Side-chain changes in a nanobody designed against a TonB C-terminal domain

The target, from a TonB C-terminal domain-containing protein of Tenacibaculum piscium: MKIIVSFAQVDEVPSFPSKQENADAFDDFNEKMTDHIDANLIYPSDATIHKLKGIVAVNFIIDINGDIKSIKASCENSAILEEESIRIITLLPKFIPGKHNGNKVNVFYSFQMDFH

The starting binder, a 118-residue nanobody: EVQLVESGGGLVQPGGSLRLSCAASDYTFRIISMGWYRQAPGKGREFVAAIYSGGSTNYADSVKGRFTISRDNSKNTVYLQMNSLRAEDTAVYYCAARVDFNLLKKYWGQGTQVTVSS

A model of the two together, with the target as the first chain:
């Protein structure tokens, strides 16, 4: 594991392989991530018929090859929501990696997944 | 939660200038980006400019050279200096922000009207 730069600090953010829709690459990535989650989210349930709700803290690294590494999902009261969050992240495509000072770098990405 | 308050909108003649400001309050996480979007009647909301915590900026092609985004680091306030205004700049301008640890959530202000009319 070499240098890791946060998504907020990296010179050139990673991007989805699809055509960029926004003039702002920072916003384009985040909106496409939101679209990915919305398209793939399934509300899990426990032994009851009610869907589970909660906030899952999710982070991962986009490495220099554009591959996702080190997925972590944390929800205080639900391993089931953690597992669903991880599943959604594993469905992501290979990214175009980020760059910092002209070089490909590992990029740390963090968000909250809201099962409301 | 983060609250954003815009000001500085108004009516201006073509070729004129306006300065918008947006102040952020009521936040527990570090604000990592702030920016401006605009929405003309009957159109979708479009990106105008953004400034990031590292100081870098980005602009839509339609405003490059005419608009300048800046930030007062001490107040979490962002400004949009709009020069050489044109009729096509007429829109509601919205401030937006993203915070650390939840990059997917974008916070919005209520908007401020900018009207460029002769």
């Amino acid at each position: 594991m070499k240098i890791i730069v946060s998504f907020a600090q990296v010179d050139e953010v990673p991007s989805f392989p699809s055509k960029q829709e926004n003039a702002d690459a920072f916003d384009d990535f985040n909106e496409k991530m939101t679209d990915h989650i919305d398209a793939n989210l399934i509300y899990p349930s426990d032994a009851t018929i009610h869907k589970l709700k909660g906030i899952v803290a999710v982070n991962f690294i986009i490495d220099i090859n554009g591959d996702i590494k080190s997925i972590k999902a944390s929800c205080e009261n639900s391993a089931i929501l953690e597992e669903e969050s991880i599943r959604i992240i594993t469905l992501l495509p290979k990214f175009i990696p980020g760059k910092h000072n002209g070089n490909k770098v590992n990029v740390f990405y963090s968000f909250q997944m809201d099962f409301h | 939660e983060v609250q954003l308050v815009e000001s500085g909108g108004g009516l201006v003649q073509p070729g004129g200038s306006l300065r918008l400001s947006c102040a952020a309050s009521d936040y527990t996480f570090r604000i990592i980006s702030m920016g401006w979007y605009r929405q003309a009647p009957g159109k979708g909301r479009e990106f105008v400019a953004a400034i990031y915590s590292g100081g870098s900026t980005n602009y839509a092609d339609s405003v490059k050279g005419r608009f300048t985004i800046s930030r007062d680091n001490s107040k979490n306030t962002v400004y949009l200096q709009m020069n050489s205004l044109r009729a096509e700049d007429t829109a509601v301008y919205y401030c937006a922000a993203r915070v650390d640890f939840n990059l997917l959530k974008k916070y919005w202000g209520q908007g401020t009207q900018v009207t460029v009319s002769s």

Numbering runs sequentially along each chain and follows no antibody scheme. The target site combines hydrophobic residues (Phe7, Phe26, Met33, Tyr109, Phe111), acidic ones (Asp24, Asp27, Glu31) and a strand whose backbone offers hydrogen bonds. The binder's CDR2 lies by target Gln9, Ala23 and Asp24, while CDR3 reaches from target Asp27 to the strand. All structures and binding changes here are computed, and none has been checked by measurement. Each variant is compared with the parent sequence, the best design so far.

The binder with R30S/N58E is predicted to underperform the starting design. Binder Arg30 only grazes target Gln9, whereas binder Asn58 hydrogen-bonds to the backbone of target Ala23. Glutamate may be unwelcome near target Asp24, but the variant cannot be placed reliably, and the two mutations cannot be separated.

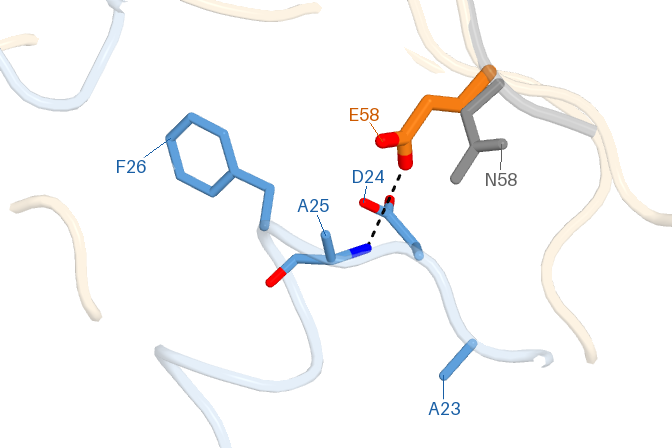
N58E beside target Ala23 to Phe26, with the old side chain gray, the new one orange and target residues blue. The close-ups each come from a single predicted structure, whose polar contacts are dashed; the text goes by what most predictions agree on, which may be fewer bonds.

The predicted outcome of Y59S/N102E is an improvement. Binder position 59 gives up a marginal contact with target Ala23. Binder Glu102 still rests against target Gln112 but lacks asparagine's hydrogen bond to its backbone. Elsewhere, binder Ile32 gains target Phe26, and binder Leu103 loses its backbone bond to target Ser110. These contacts do not readily explain the gain. Both mutations enter the parent sequence.

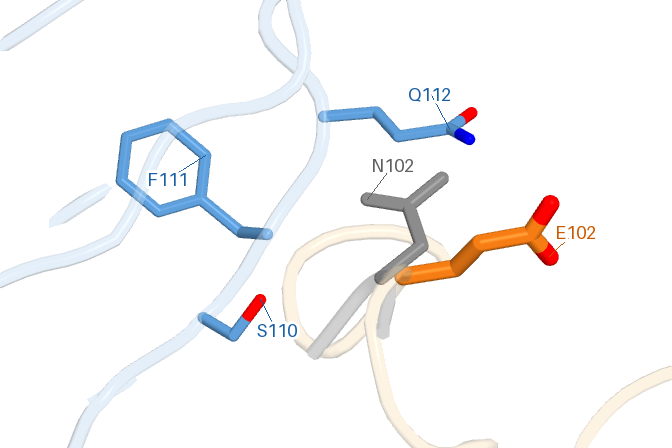
N102E beside target Ser110, Phe111 and Gln112.

With R98Q/L104I, modelled binding goes down sharply, and no dependable pose emerges. In the parent, binder Arg98 forms a salt bridge with target Asp27, and binder Leu104 sits against target Asn30, Met33 and Phe111. Glutamine removes the charge and isoleucine moves the side-chain branch, so either could contribute.

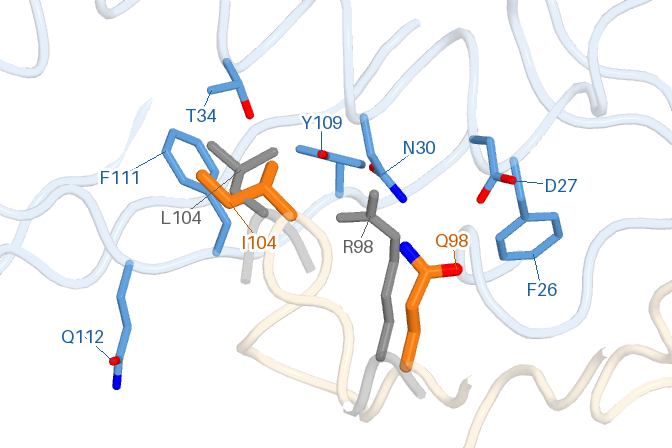
R98Q/L104I near target Phe26, Asp27, Asn30 and Phe111.

Given N58K, the binder will likely bind far worse. No reliable complex is found. Even a positive charge fails beside this acidic region, which suggests that binder position 58 depends on a short amide fitted to the backbone of target Ala23.

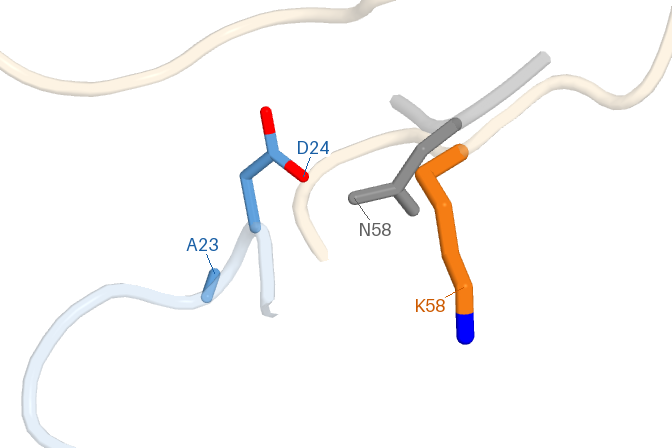
N58K beside target Ala23 and Asp24.

The binder with L104N is predicted to roughly match the parent sequence, which is retained. The polar asparagine keeps none of leucine's packing, and the pose shifts. Binder Lys106 loses its salt bridge to target Glu31, while binder Phe47 and Tyr52 pick up target Asn22 and Ala25, respectively. These new contacts may offset the losses.

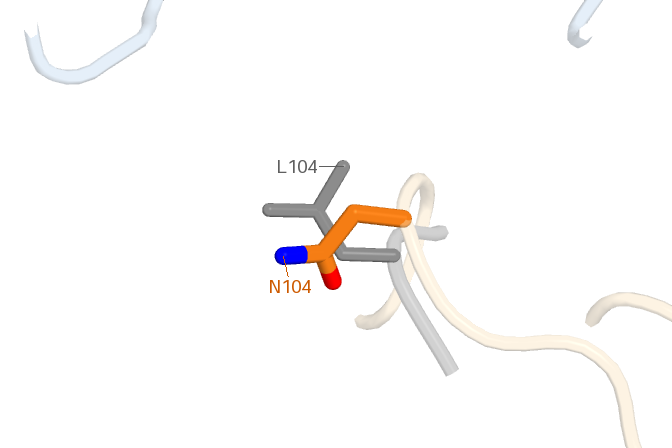
L104N, with the old binder laid onto the new pose.

The computed outcome of S53Y is essentially no change. In CDR2, tyrosine lies against target Gln9, where serine only brushes target Ala8 and Gln9. Extra contact with a flexible polar side chain seems to add little, and serine stays.

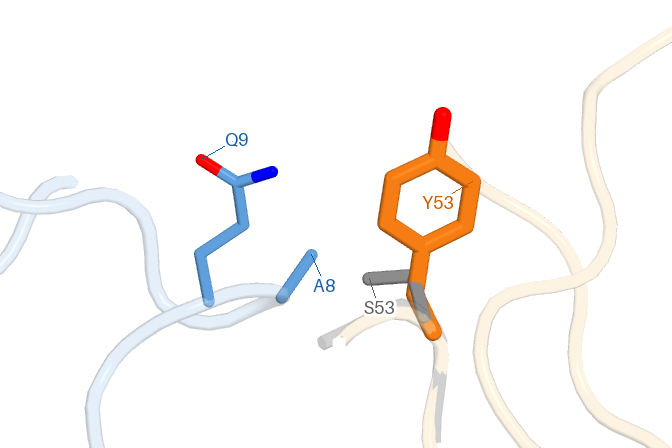
S53Y beside target Ala8 and Gln9.

With L103I, predicted binding goes up greatly. Leucine at this CDR3 position contacts target Phe7 and Tyr109; isoleucine keeps both and adds target Phe26, Asn30 and Phe111. The two side chains are the same size, so shape is the likely cause: branching nearer the backbone appears to fit this aromatic cluster better. The mutation joins the parent sequence.

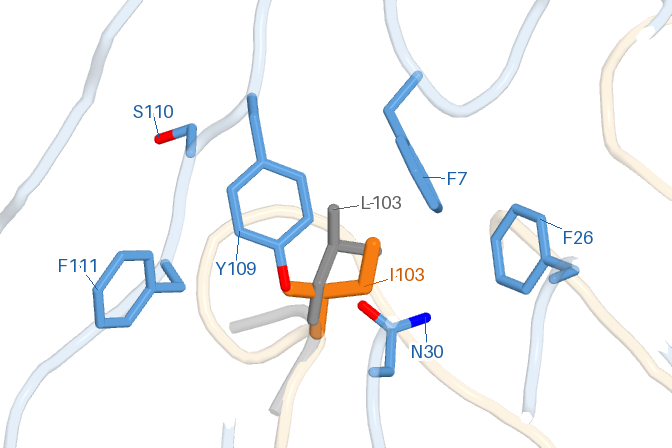
L103I among target Phe7, Phe26, Asn30, Tyr109 and Phe111.

Given F101T/I103Y, the binder is expected to bind much worse. Binder position 101 loses a backbone-to-backbone hydrogen bond with target Gln112. Binder Tyr103 touches target Phe7, Ala8 and Tyr109 but leaves target Phe26, Asn30 and Phe111, as though the ring were too large for isoleucine's place.

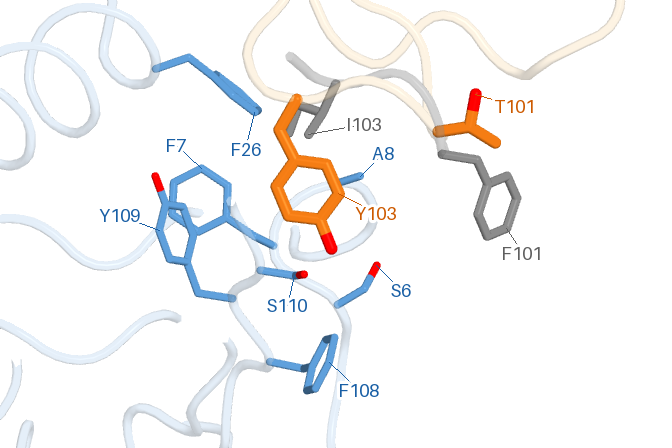
F101T/I103Y near target Phe7, Ala8 and Tyr109, with the old binder laid onto the new pose.

The binder with F101T alone is predicted to underperform the parent sequence. The backbone bond to target Gln112 again disappears, and binder Ile103 loses target Phe26. Phenylalanine may therefore help hold CDR3 in shape. The loss is smaller than with the pair, suggesting that I103Y does harm of its own.

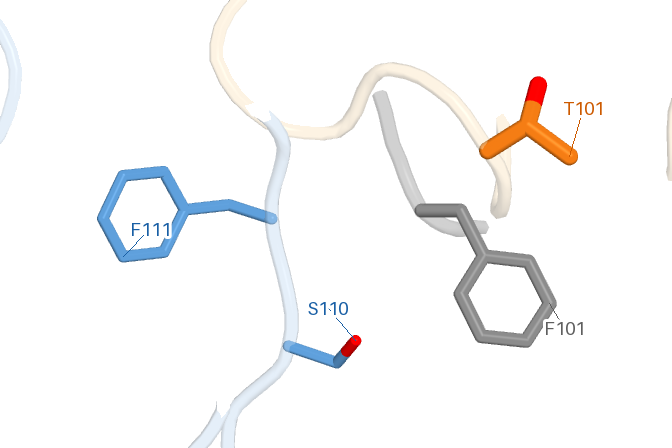
F101T beside target Ser110 and Phe111.

The modelled outcome of I32M/I103P is a large loss. Binder Met32 preserves the contacts with target Ala8 and Phe26. Binder Pro103 trades all of isoleucine's packing for a backbone hydrogen bond to target Asn30, and binder Phe101 loses its bond to target Gln112. The contacts point toward proline, although it is not tested alone.

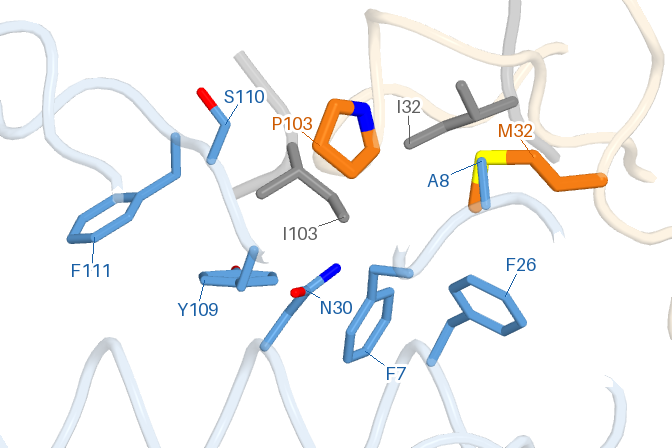
I32M/I103P near target Phe7, Ala8, Phe26 and Asn30.

With I32V/R98F, computed binding falls steeply. Valine shortens a binder side chain that touches target Ala8 and Phe26, and phenylalanine cannot replace arginine's salt bridge to target Asp27. Without a trustworthy pose, the share of each remains uncertain.

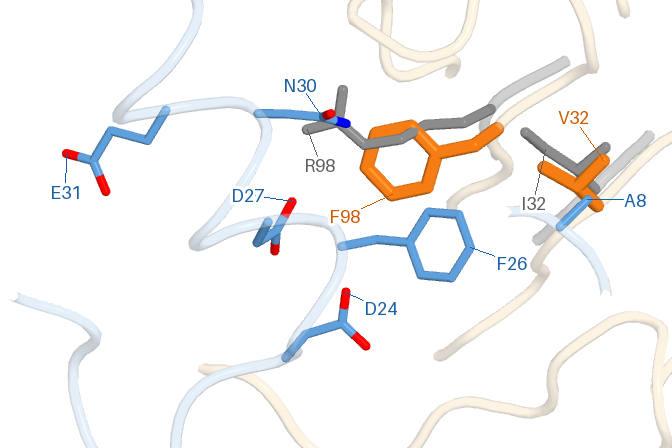
I32V/R98F near target Ala8, Phe26, Asp27 and Asn30.

Given S33D, the binder is expected to bind far worse. Binder Ser33 lies against target Phe26, whereas aspartate brings a negative charge close to target Asp24. Repulsion plausibly unsettles the wider interface, since binder Arg98 and Ile103 both lose target Asn30.

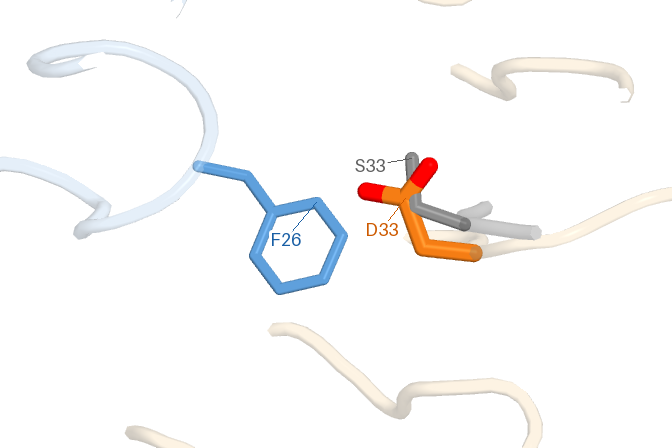
S33D beside target Phe26.

The binder with Y52V/F101T is predicted to be about level with the parent sequence. Binder Val52 gives up tyrosine's hydrogen bond to target Asp24, keeps target Phe26 and adds target Ala8. Binder Thr101 again lacks the bond to target Gln112. Since F101T alone is unfavorable, valine may be compensating, but neither mutation is carried forward.

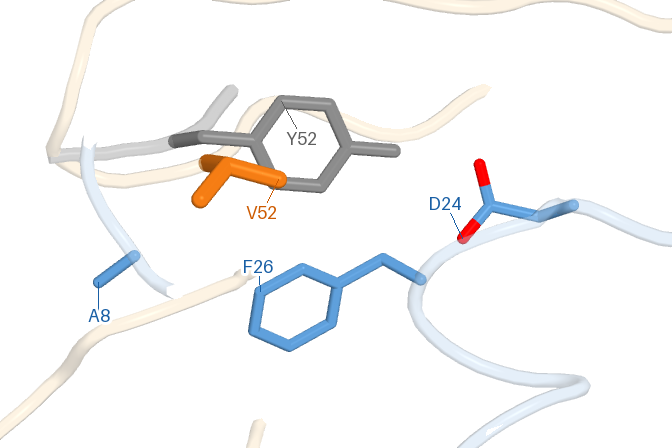
Y52V beside target Ala8, Asp24 and Phe26.

For N58F/L104F, the predicted outcome is a heavy loss. One ring replaces the binder amide that bonds to target Ala23, and another replaces the leucine lying against target Met33 and Phe111. Crowding is possible, but there is no credible pose to show it.

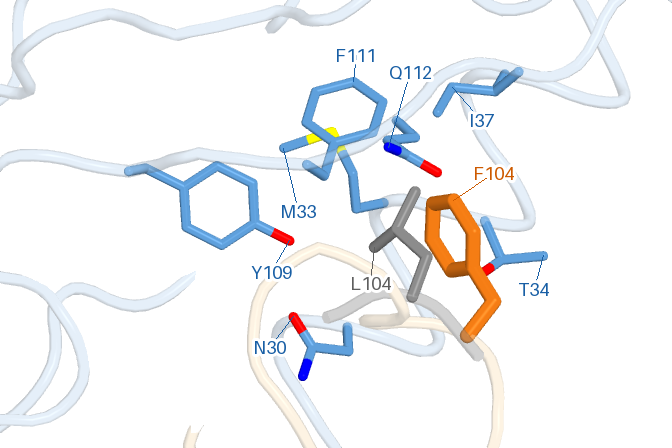
L104F near target Asn30, Met33, Tyr109 and Phe111.

With E102N/I103L, which restores two starting residues, modelled binding drops sharply. Binder Asn102 regains its hydrogen bond to the backbone of target Gln112, but binder Phe101 loses its own, and binder Leu103 misses target Asn30 and Phe111. This agrees with the earlier preference for isoleucine.

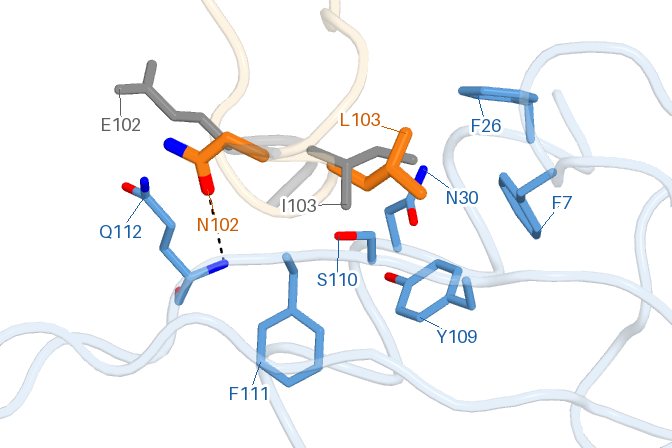
E102N/I103L near target Phe7, Asn30, Phe111 and Gln112.

Given G54R/N58Y, the binder is predicted to bind much worse. Where glycine makes little contact, binder Arg54 gains a salt bridge to target Asp11 and a hydrogen bond to the backbone of target Gln9. However, binder Tyr58 merely leans on target Ala23 without asparagine's hydrogen bond, and binder Ser53 loses its bond to target Gln9. New polar contacts need not repay those given up.

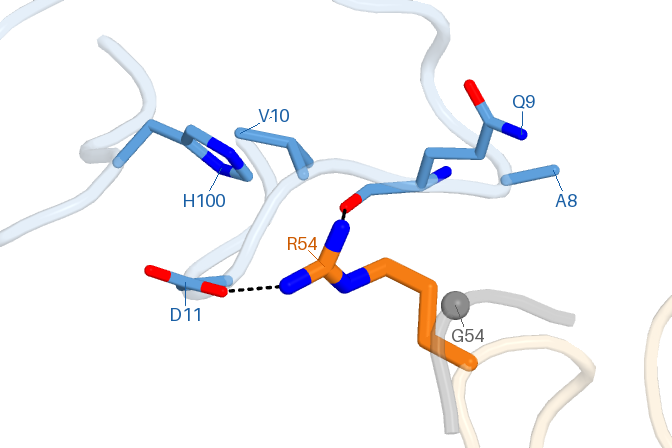
G54R near target Ala8, Gln9 and Asp11.

The binder with L104F alone is predicted to fall far below the parent sequence. The ring keeps target Asn30 and reaches target Tyr109 but leaves target Met33 and Phe111. The pose shifts, breaking the bonds from binder Ser53 to target Ala8 and Gln9. Because asparagine is tolerated here, excess bulk is a likelier cause than lost leucine contacts.

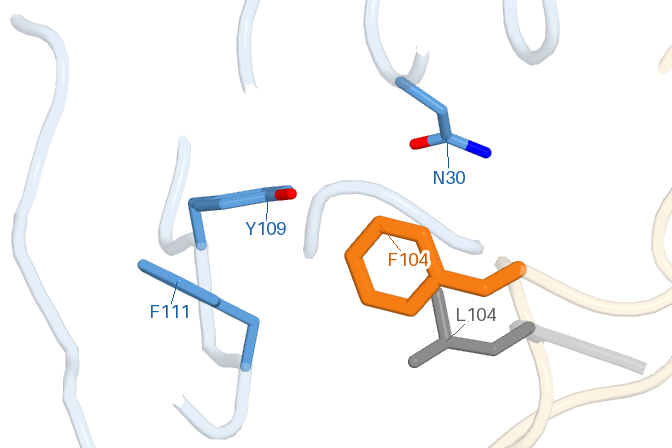
L104F near target Asn30, Tyr109 and Phe111, with the old binder laid onto the new pose.

The computed outcome of R98I is a large loss, with no reliable placement on the target. Binder Arg98 lies along target Phe26 and Asn30 while pairing with target Asp27. Isoleucine has neither that reach nor that charge, and this single mutation suggests that at least one is needed.

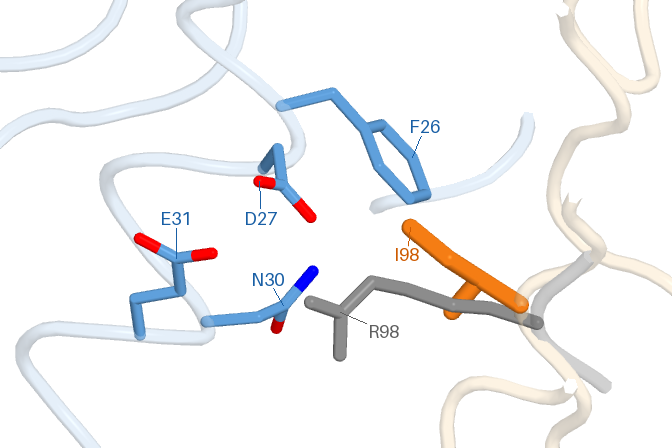
R98I near target Phe26, Asp27, Asn30 and Glu31, with the variant laid onto the earlier pose.

The best design carries Y59S/N102E/L103I and is predicted to bind far better than the start, with a confidently modelled interface. Its sequence is: EVQLVESGGGLVQPGGSLRLSCAASDYTFRIISMGWYRQAPGKGREFVAAIYSGGSTNSADSVKGRFTISRDNSKNTVYLQMNSLRAEDTAVYYCAARVDFEILKKYWGQGTQVTVSS

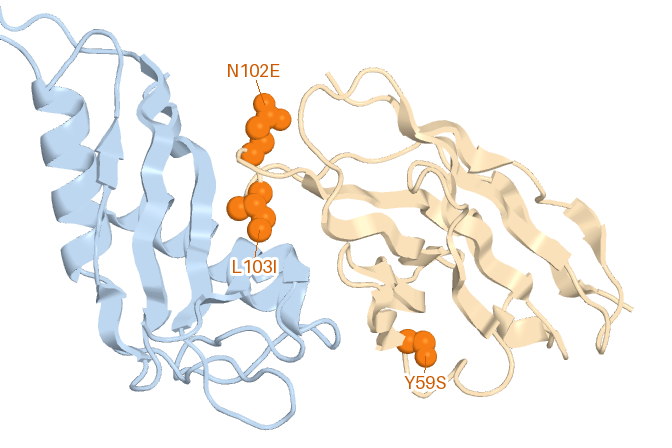
The final complex, with the target pale blue, the binder pale orange and side chains that differ from the start as orange spheres.

Against this target, the predictions favor isoleucine at binder position 103 to fit the aromatic cluster, arginine at 98 to pair with target Asp27, and asparagine at 58 to bond to the backbone of target Ala23. They also favor binder Phe101, whose backbone meets target Gln112, and a small, uncharged serine at binder position 33. Binder Ser59 and Glu102 are supported only as a pair.

Binder position 53, and perhaps 52, allows some freedom, while 104 accepts leucine or the similarly sized asparagine. The predictions argue against a negative charge near target Asp24, aromatic bulk at binder positions 103 and 104, and any of the tested replacements for binder Arg98 or Asn58.